Recognition of a Phage Terminase Small Subunit by a Three-Helix Minibinder

The target is the terminase small subunit of an unclassified tailed phage (class Caudoviricetes), or possibly one domain of it. Such proteins help select viral DNA for packaging. All the structures and outcomes described here were computed; no assay was run, and whether any of these designs binds is unknown.

Target sequence: MNIFEAASRQKLRFATNKGNLTVEQLWDLPLTSSKGLSLNEIGMGIKHALRDTEIDSLVDTGTNPERVKMTLSLDIIKHIIAVKQAENADARKAADRKAEKEKLLGLLAEKQDAALKGLTEDQIKARLAELEG

The binder has 87 residues: a lysine-rich leading segment, then three helices joined by loops. The starting design had no dependable predicted placement on the target, so its contacts could not be read residue by residue. It served as the first reference, and each edit was made on the reference of the moment.

Starting design: MKRKKKKKKKGGIKIKDKKERQEYVENAREMLEDLEEKQDPDKVEFQLEIYTDNYVADEQMDEKLEDYKELEKILDQFEELLEKLRQ

Structure prediction before any mutation:
């Protein structure tokens, strides 16, 4: 079963200090934040909660519904983080390529102008004669 | 300090081609730089888990590929940073 189908069927919610969020609302959160709620903070909170209950799992395998739900919640968060990380990298590379292209076009124009300015008077006259000839 | 290599379950990101592998490697490298700046061991551990869970499950990543080898080197650096911070 797809983890998002499972989340939808269970009406999965993510508890935060600003309320319970849906999976759809997670996509609107930033990866990190110094002032507010972030995917990284939610994910680390779930991970810590899972770690805190790990000892209890030695005697209650697969029958602890809260741990099952937390595992699903963590899988959802990790997937969203991975997708958003890939999207940010793609957007940054596209912007970098555009900026580099603009810089190279500017340098090409400067090189062309410099080449023209480097011509001697005789060379310029010769080129003009070629164009008129 | 060896990472456990596990078959990825459903829900991982599929690495479709060479361009995507290279982008994933660059993303991991950029994350390592951020982790080295922030010096937060819990964040390092969480990010290491994210990259390990999401890339190792893709059967298209051959261990002999240069991109895969580079990613393994970067993740080894995640582990080294984590151990340094948790001394």

Trial 1. The edit was I50A, on helix 2 of the binder. What Ile50 touched was unknown, since the reference had no reliable placement. The variant ranked lower, and the starting design remained the reference. Ala50 had no dependable placement either, so contacts cannot explain the loss; alanine does offer less nonpolar surface than isoleucine.

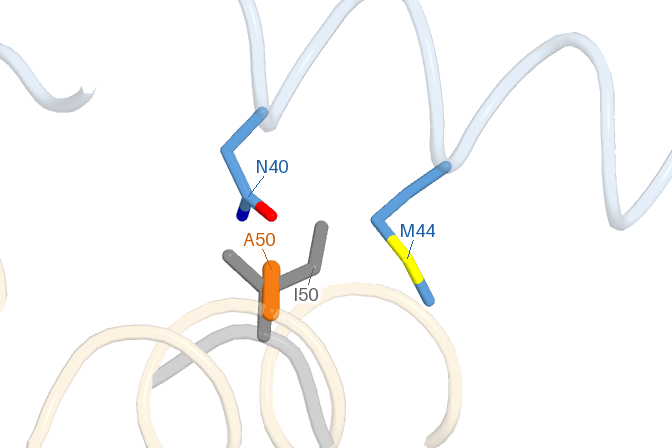
Close-up of I50A, old side chain gray, new one orange and target residues Asn40 and Met44 blue, with the old binder laid onto the new pose. Dashes in these pictures mark polar contacts in a single prediction; the text goes by what most predictions agree on, which may be fewer bonds.

Trial 2. The edit was F46E, also on helix 2, where the contacts of Phe46 were equally unresolved. Predicted affinity fell, and the reference was kept. The edit exchanged a large aromatic side chain for a charged one, but with neither version reliably placed, the cause stays open.

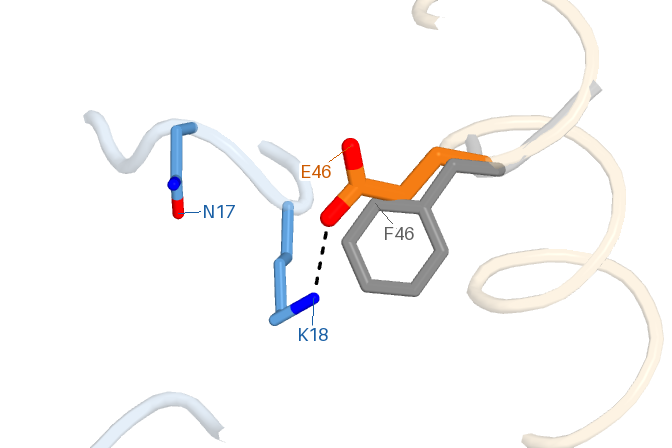
Close-up of F46E, with the old binder laid onto the new pose and target residues Asn17 and Lys18 drawn.

Trial 3. The edit was E30Q, on helix 1. No contact could be assigned to Glu30. The outcome was level with the reference, which stayed in place. Glutamine is similar in size to glutamate but uncharged; without a trustworthy pose, nothing more can be drawn from the result.

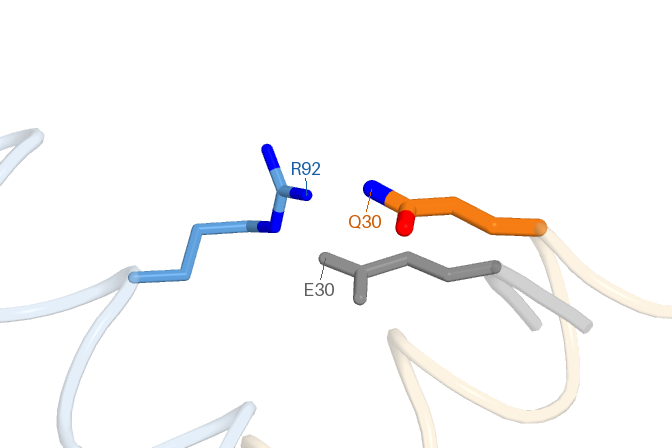
Close-up of E30Q, with target residue Arg92 drawn.

Trial 4. The edit was E20A, near the start of helix 1, at a residue whose contacts were likewise unresolved. The variant ranked higher and became the new reference. The complex now had a usable predicted placement, in which Ala20 lightly met the target's Asp90. A plausible reason is that alanine removed a negative charge from the neighborhood of an acidic residue.

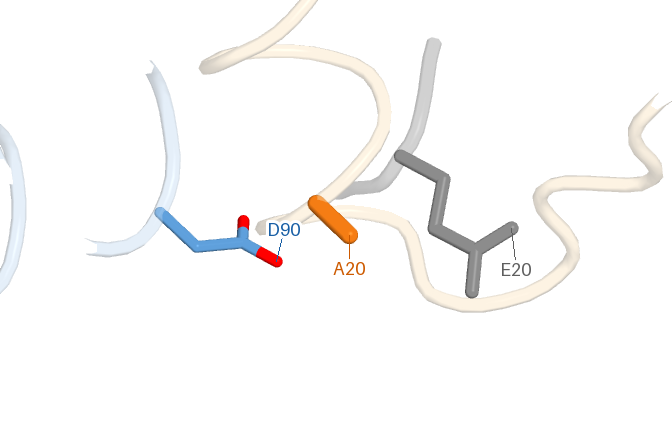
Close-up of E20A, with target residue Asp90 drawn.

Trial 5. The edits were F46V + E49G, both on helix 2. In the reference, Phe46 lay against the target's Asn40, Gly43, Met44, Lys78 and Ile81, while Glu49 rested on Lys47 and formed salt bridges with Lys47 and Lys78. The pair brought a large predicted loss, and the reference stood. The dependable placement disappeared. Valine is smaller than phenylalanine and glycine has no charge to offer the lysines, so either edit may have contributed.

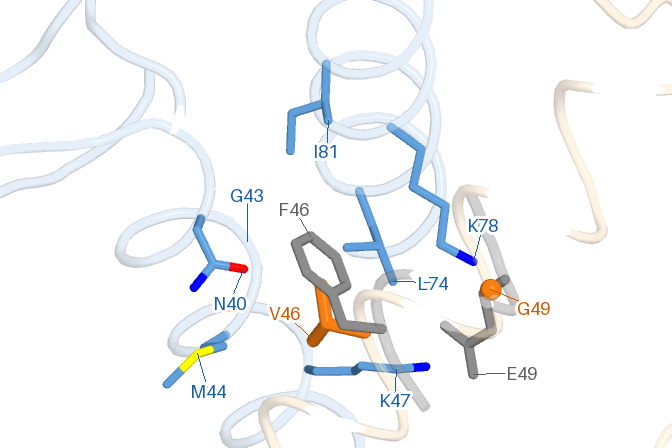
Close-up of F46V and E49G, with target residues Asn40, Gly43, Met44, Lys47, Leu74, Lys78 and Ile81 drawn.

Trial 6. The edits were F46L + Y51E on helix 2. Phe46 had the contacts just described, and Tyr51 made only slight contact with the target's Gln85. Predicted affinity fell steeply, leaving the reference unchanged. Again no reliable pose remained. Leucine is nonpolar but lacks the aromatic ring, which may matter here, though the share due to Tyr51 is unknown.

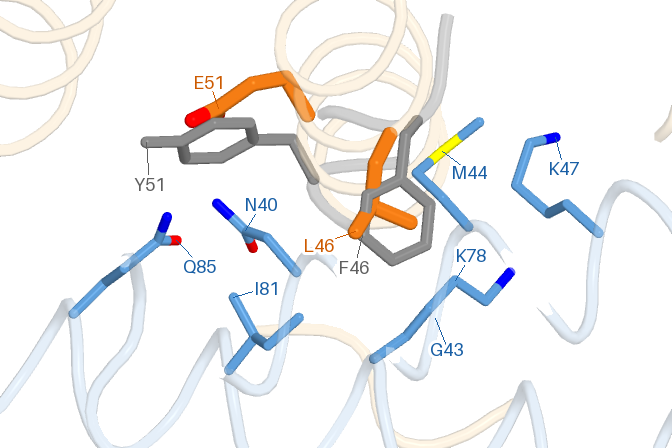
Close-up of F46L and Y51E, with target residues Asn40, Gly43, Met44, Lys47, Lys78, Ile81 and Gln85 drawn.

Trial 7. The edit was R86Y, near the end of helix 3. Arg86 sat close to the target's Arg51, a residue of like charge. The variant matched the reference, which was retained. Tyr86 found no lasting contact with the target. Relief from the like charge was perhaps too small to register at what looks like an outlying position.

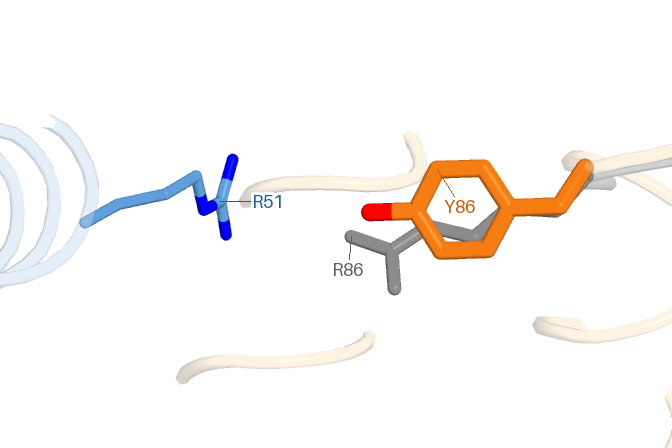
Close-up of R86Y, with target residue Arg51 drawn.

Trial 8. The edits were Y24L on helix 1 + F46I on helix 2. Tyr24 lay against the target's Gln85 and Ala86; Phe46 covered Asn40, Gly43, Met44, Lys78 and Ile81. The variant greatly underperformed the reference in silico and was not carried forward. Its placement was no longer dependable. Both edits replaced an aromatic side chain with a smaller aliphatic one, a likely but undivided cause.

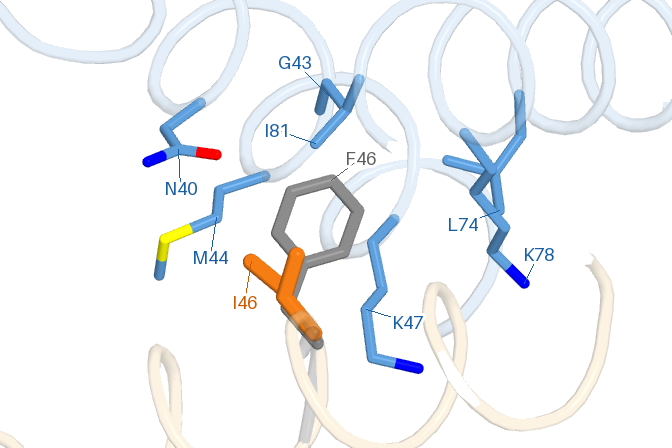
Close-up of F46I, with the variant laid onto the earlier design's pose and target residues Asn40, Gly43, Met44, Lys47, Leu74, Lys78 and Ile81 drawn.

Trial 9. The edits were D42K + Y51Q on helix 2. Asp42 formed a salt bridge with the target's Arg51, and Tyr51 slightly touched Gln85. There was a large predicted loss, and the reference held. No trustworthy pose survived. Lysine at 42 would set positive against positive near Arg51, which may account for part of the drop; Y51Q was not tested apart from it.

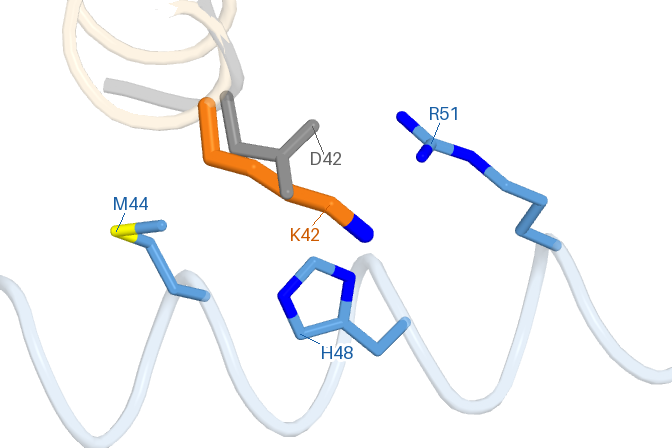
Close-up of D42K, with the variant laid onto the earlier design's pose and target residues Met44, His48 and Arg51 drawn.

Trial 10. The edits were N27Y on helix 1 + E49W on helix 2. The side chain of Asn27 hydrogen-bonded to the backbone of the target's Gln85 and rested on Ala89; Glu49 paired with Lys47 and Lys78. The variant ranked far lower, so the reference did not change. The pose became unreliable. Tryptophan cannot supply the negative charge that Glu49 gave the two lysines, but N27Y may share the blame.

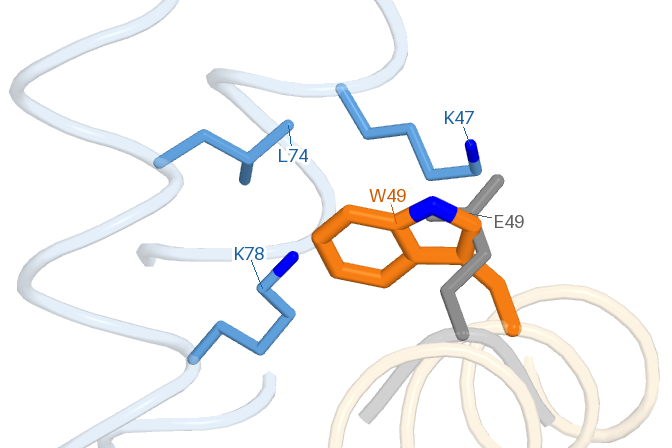
Close-up of E49W, with target residues Lys47, Leu74 and Lys78 drawn.

Trial 11. The edits were N27Q on helix 1 + Q77E on helix 3. Asn27 made the hydrogen bond to the Gln85 backbone and the contact with Ala89; Gln77 had no lasting contact with the target. Predicted affinity rose sharply, and this double variant became the reference. Gln27 kept the hydrogen bond and reached Asn88, Ala89 and Arg92, while Glu77 still touched nothing steadily. Elsewhere, the binder's Ile15 gained contact with Ala86, and Phe46 lost contact with Asn40. The longer side chain at 27 is a reasonable explanation, but the two edits were never separated.

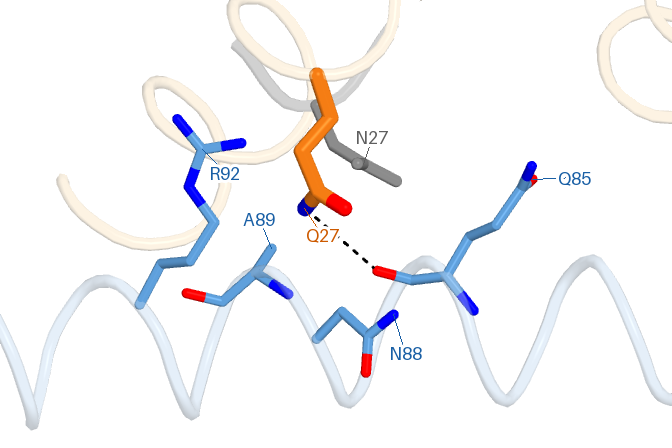
Close-up of N27Q, with target residues Gln85, Asn88, Ala89 and Arg92 drawn.

Trial 12. The edits were A20M on helix 1 + E45Q on helix 2. Ala20 lightly met the target's Ala89, Asp90 and Lys93; Glu45 lay along Lys47 and formed a salt bridge with it. The result was a large predicted loss, and the reference was kept. Met20 moved onto Ala86, where the binder's Ile15 lost its contact. Gln45 still lay along Lys47 but, being neutral, no longer formed the salt bridge. Which change cost more cannot be told.

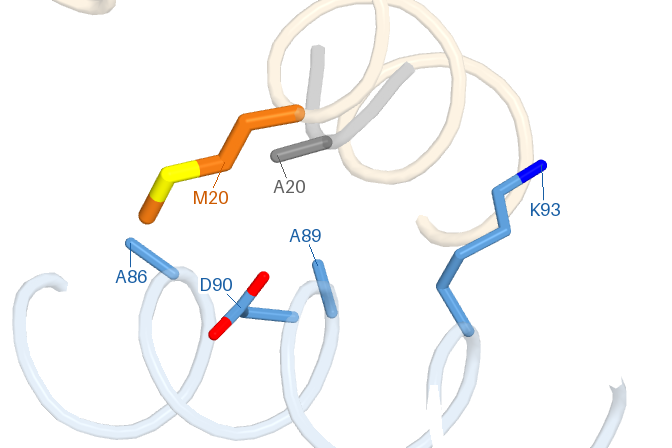
Close-up of A20M, with target residues Ala86, Ala89, Asp90 and Lys93 drawn.

Trial 13. The edits were I15W in the loop before helix 1 + Q27V on helix 1. Ile15 touched the target's Ala86; Gln27 hydrogen-bonded to the Gln85 backbone and lay against Asn88, Ala89 and Arg92. The variant fell far below the reference, which remained. Trp15 had no lasting contact, and Val27 kept only Ala89. The binder's Asp17 and Lys19 both lost Lys93, and Glu23 left Arg92 and came near the like-charged Asp90. Valine cannot make the side-chain hydrogen bond of glutamine, a probable part of the loss.

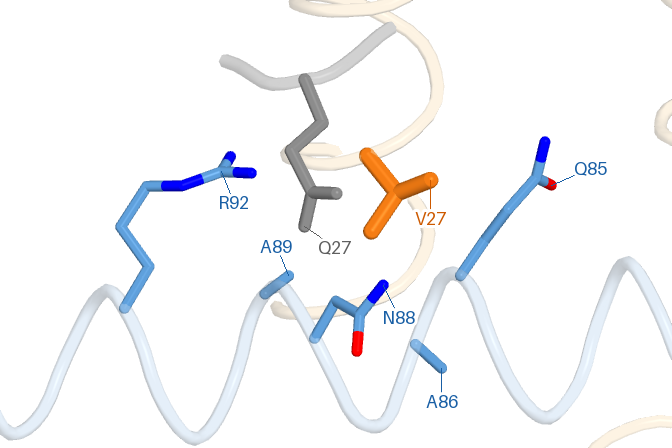
Close-up of Q27V, with target residues Gln85, Ala86, Asn88, Ala89 and Arg92 drawn.

Trial 14. The edit was K19E, at the start of helix 1. Lys19 rested against the target's Lys93. Predicted affinity was essentially unchanged, and the reference stayed. Glu19 kept contact with Lys93 and added a salt bridge with Arg97. The binder's Asp17 switched its salt bridge from Lys93 to Arg97, and Ala20 settled on Asp90, but Gln27 lost its hydrogen bond to Gln85 and Glu30 its salt bridge with Arg92. Gains and losses may have roughly cancelled.

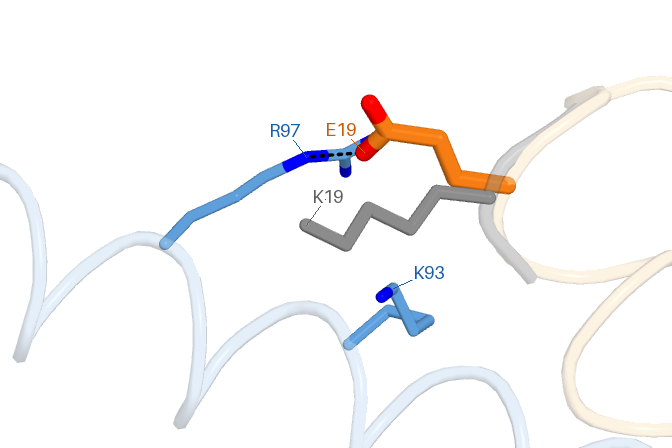
Close-up of K19E, with target residues Lys93 and Arg97 drawn.

Trial 15. The edits were D17N in the loop before helix 1 + F46A on helix 2. Asp17 formed a salt bridge with the target's Lys93; Phe46 lay against Gly43, Met44, Lys47, Lys78 and Ile81. Predicted affinity dropped heavily, and the reference was unaltered. The placement was no longer dependable. Alanine retains little of phenylalanine's nonpolar surface and asparagine lacks aspartate's charge, so both edits are candidates.

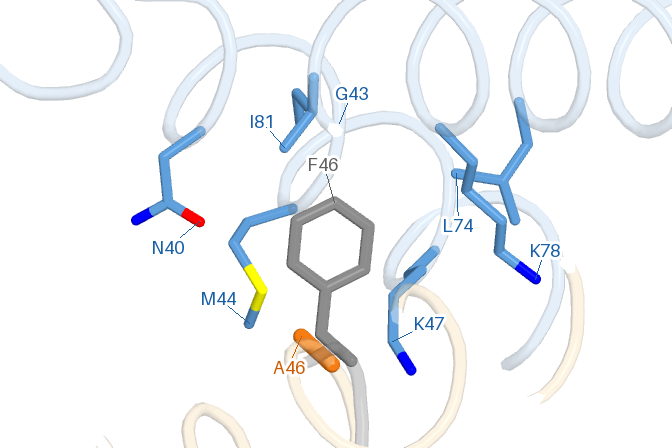
Close-up of F46A, with target residues Asn40, Gly43, Met44, Lys47, Leu74, Lys78 and Ile81 drawn.

Trial 16. The edits were K9R in the leading segment + E23S on helix 1. Lys9 had a slight contact with the target's Asp75. Glu23 lay against Ala89, Arg92 and Lys93, with a salt bridge to Arg92 and the like-charged Asp96 nearby. The variant performed on a par with the reference, which was retained. Arg9 had no lasting contact. Ser23 hydrogen-bonded to the backbone of Ala89, while Gln27 lost its bond to Gln85. The missing salt bridge may have been offset by the new bond and by distance from Asp96's like charge.

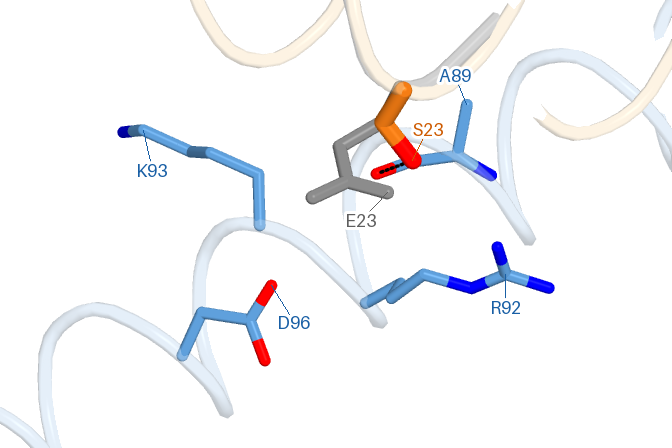
Close-up of E23S, with target residues Ala89, Arg92, Lys93 and Asp96 drawn.

Trial 17. The edits were K43Y on helix 2 + V56P in the loop after it. Lys43 slightly touched the target's Met44, and Val56 had no lasting contact. The variant outperformed the reference in silico and replaced it. Tyr43 hydrogen-bonded to Asn40 and lay against Asn40 and Met44; Pro56 still touched nothing steadily. The backbone of the binder's Gly11 gained a hydrogen bond to His79, and Phe46 regained Asn40. Tyrosine's ring and polar hydroxyl suit this mixed patch, though the part played by V56P is unresolved.

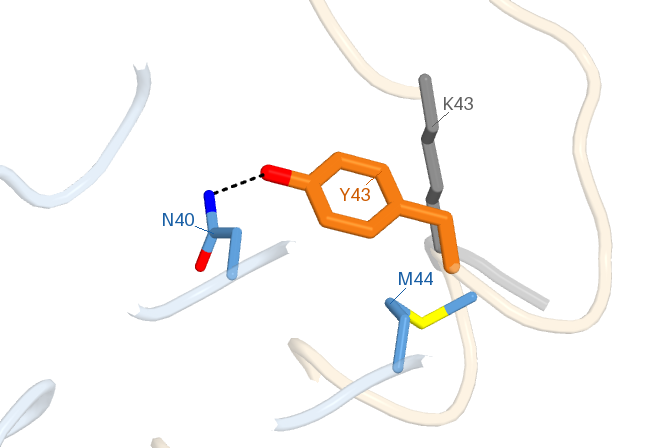
Close-up of K43Y, with target residues Asn40 and Met44 drawn.

Trial 18. The edits were Q27V on helix 1 + F46I on helix 2. Gln27 held the Gln85 backbone and lay against Asn88, Ala89 and Arg92; Phe46 covered Asn40, Gly43, Met44, Lys47, Leu74 and Ile81. A large predicted loss followed, and the reference stood. No reliable pose was left. Valine gives up the hydrogen bond and isoleucine the aromatic ring, but the trial does not divide the cost between them.

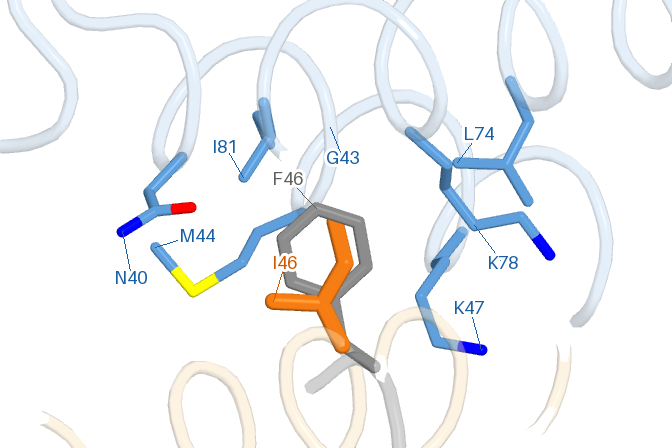
Close-up of F46I, with target residues Asn40, Gly43, Met44, Lys47, Leu74, Lys78 and Ile81 drawn.

Trial 19. The edit was I50E on helix 2. Ile50 lay against the target's Lys78, Ile81 and Ala82. The variant ranked far lower, and the reference was not replaced. The dependable placement vanished. A charged side chain is poorly suited to the nonpolar Ile81 and Ala82, and the neighboring Lys78 evidently did not make up for it.

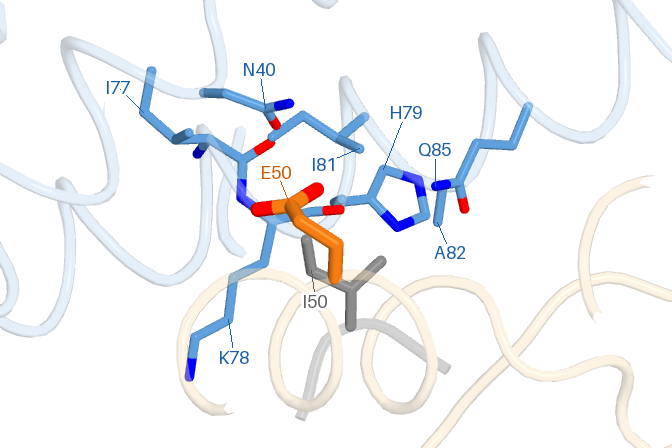
Close-up of I50E, with the variant laid onto the earlier design's pose and target residues Asn40, Ile77, Lys78, His79, Ile81, Ala82 and Gln85 drawn.

The best design overall was therefore the one from trial 17, which carries E20A, N27Q, Q77E, K43Y and V56P. It ranked far above the starting design, with a confidently predicted interface.

Final design: MKRKKKKKKKGGIKIKDKKARQEYVEQAREMLEDLEEKQDPDYVEFQLEIYTDNYPADEQMDEKLEDYKELEKILDEFEELLEKLRQ

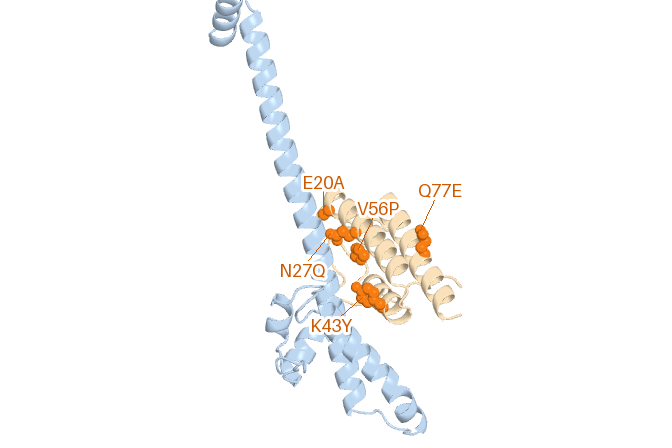
The whole final complex, target pale blue and binder pale orange, with the side chains that differ from the start shown as orange spheres.

What this target wants from a binder

The predictions favor a binder whose first two helices supply nonpolar side chains to the target's Met44, Ile81, Ala82, Ala86 and Ala89, and acidic ones to the basic residues around them. Position 46 calls for phenylalanine: glutamate alone ranked lower, and valine, leucine, isoleucine and alanine all came with large losses, though always beside a second edit. Position 50 calls for a nonpolar side chain larger than alanine; Ala50 and Glu50 each ranked lower as single edits.

At position 27, glutamine is favored for its hydrogen bond to Gln85 and its reach toward Arg92. Tyrosine and valine fared badly there, but only in combinations, and the gain with glutamine came alongside Q77E. Tyr43 looks useful beside Asn40 and Met44, with the same caution about V56P.

Acidic side chains at 42, 45 and 49 match Arg51, Lys47 and Lys78. Replacing them accompanied large losses, never in isolation, so keeping them is the prudent choice. Near Asp90, position 20 favors small, uncharged alanine over glutamate; methionine did poorly in a pair. Positions 19 and 86 tolerated single edits, as did 30 in the unplaced starting design, and 23 tolerated serine alongside K9R, so these seem less decisive.

The main things to avoid are a charge at position 50, loss of the aromatic ring at 46, and positive charge facing the target's basic residues.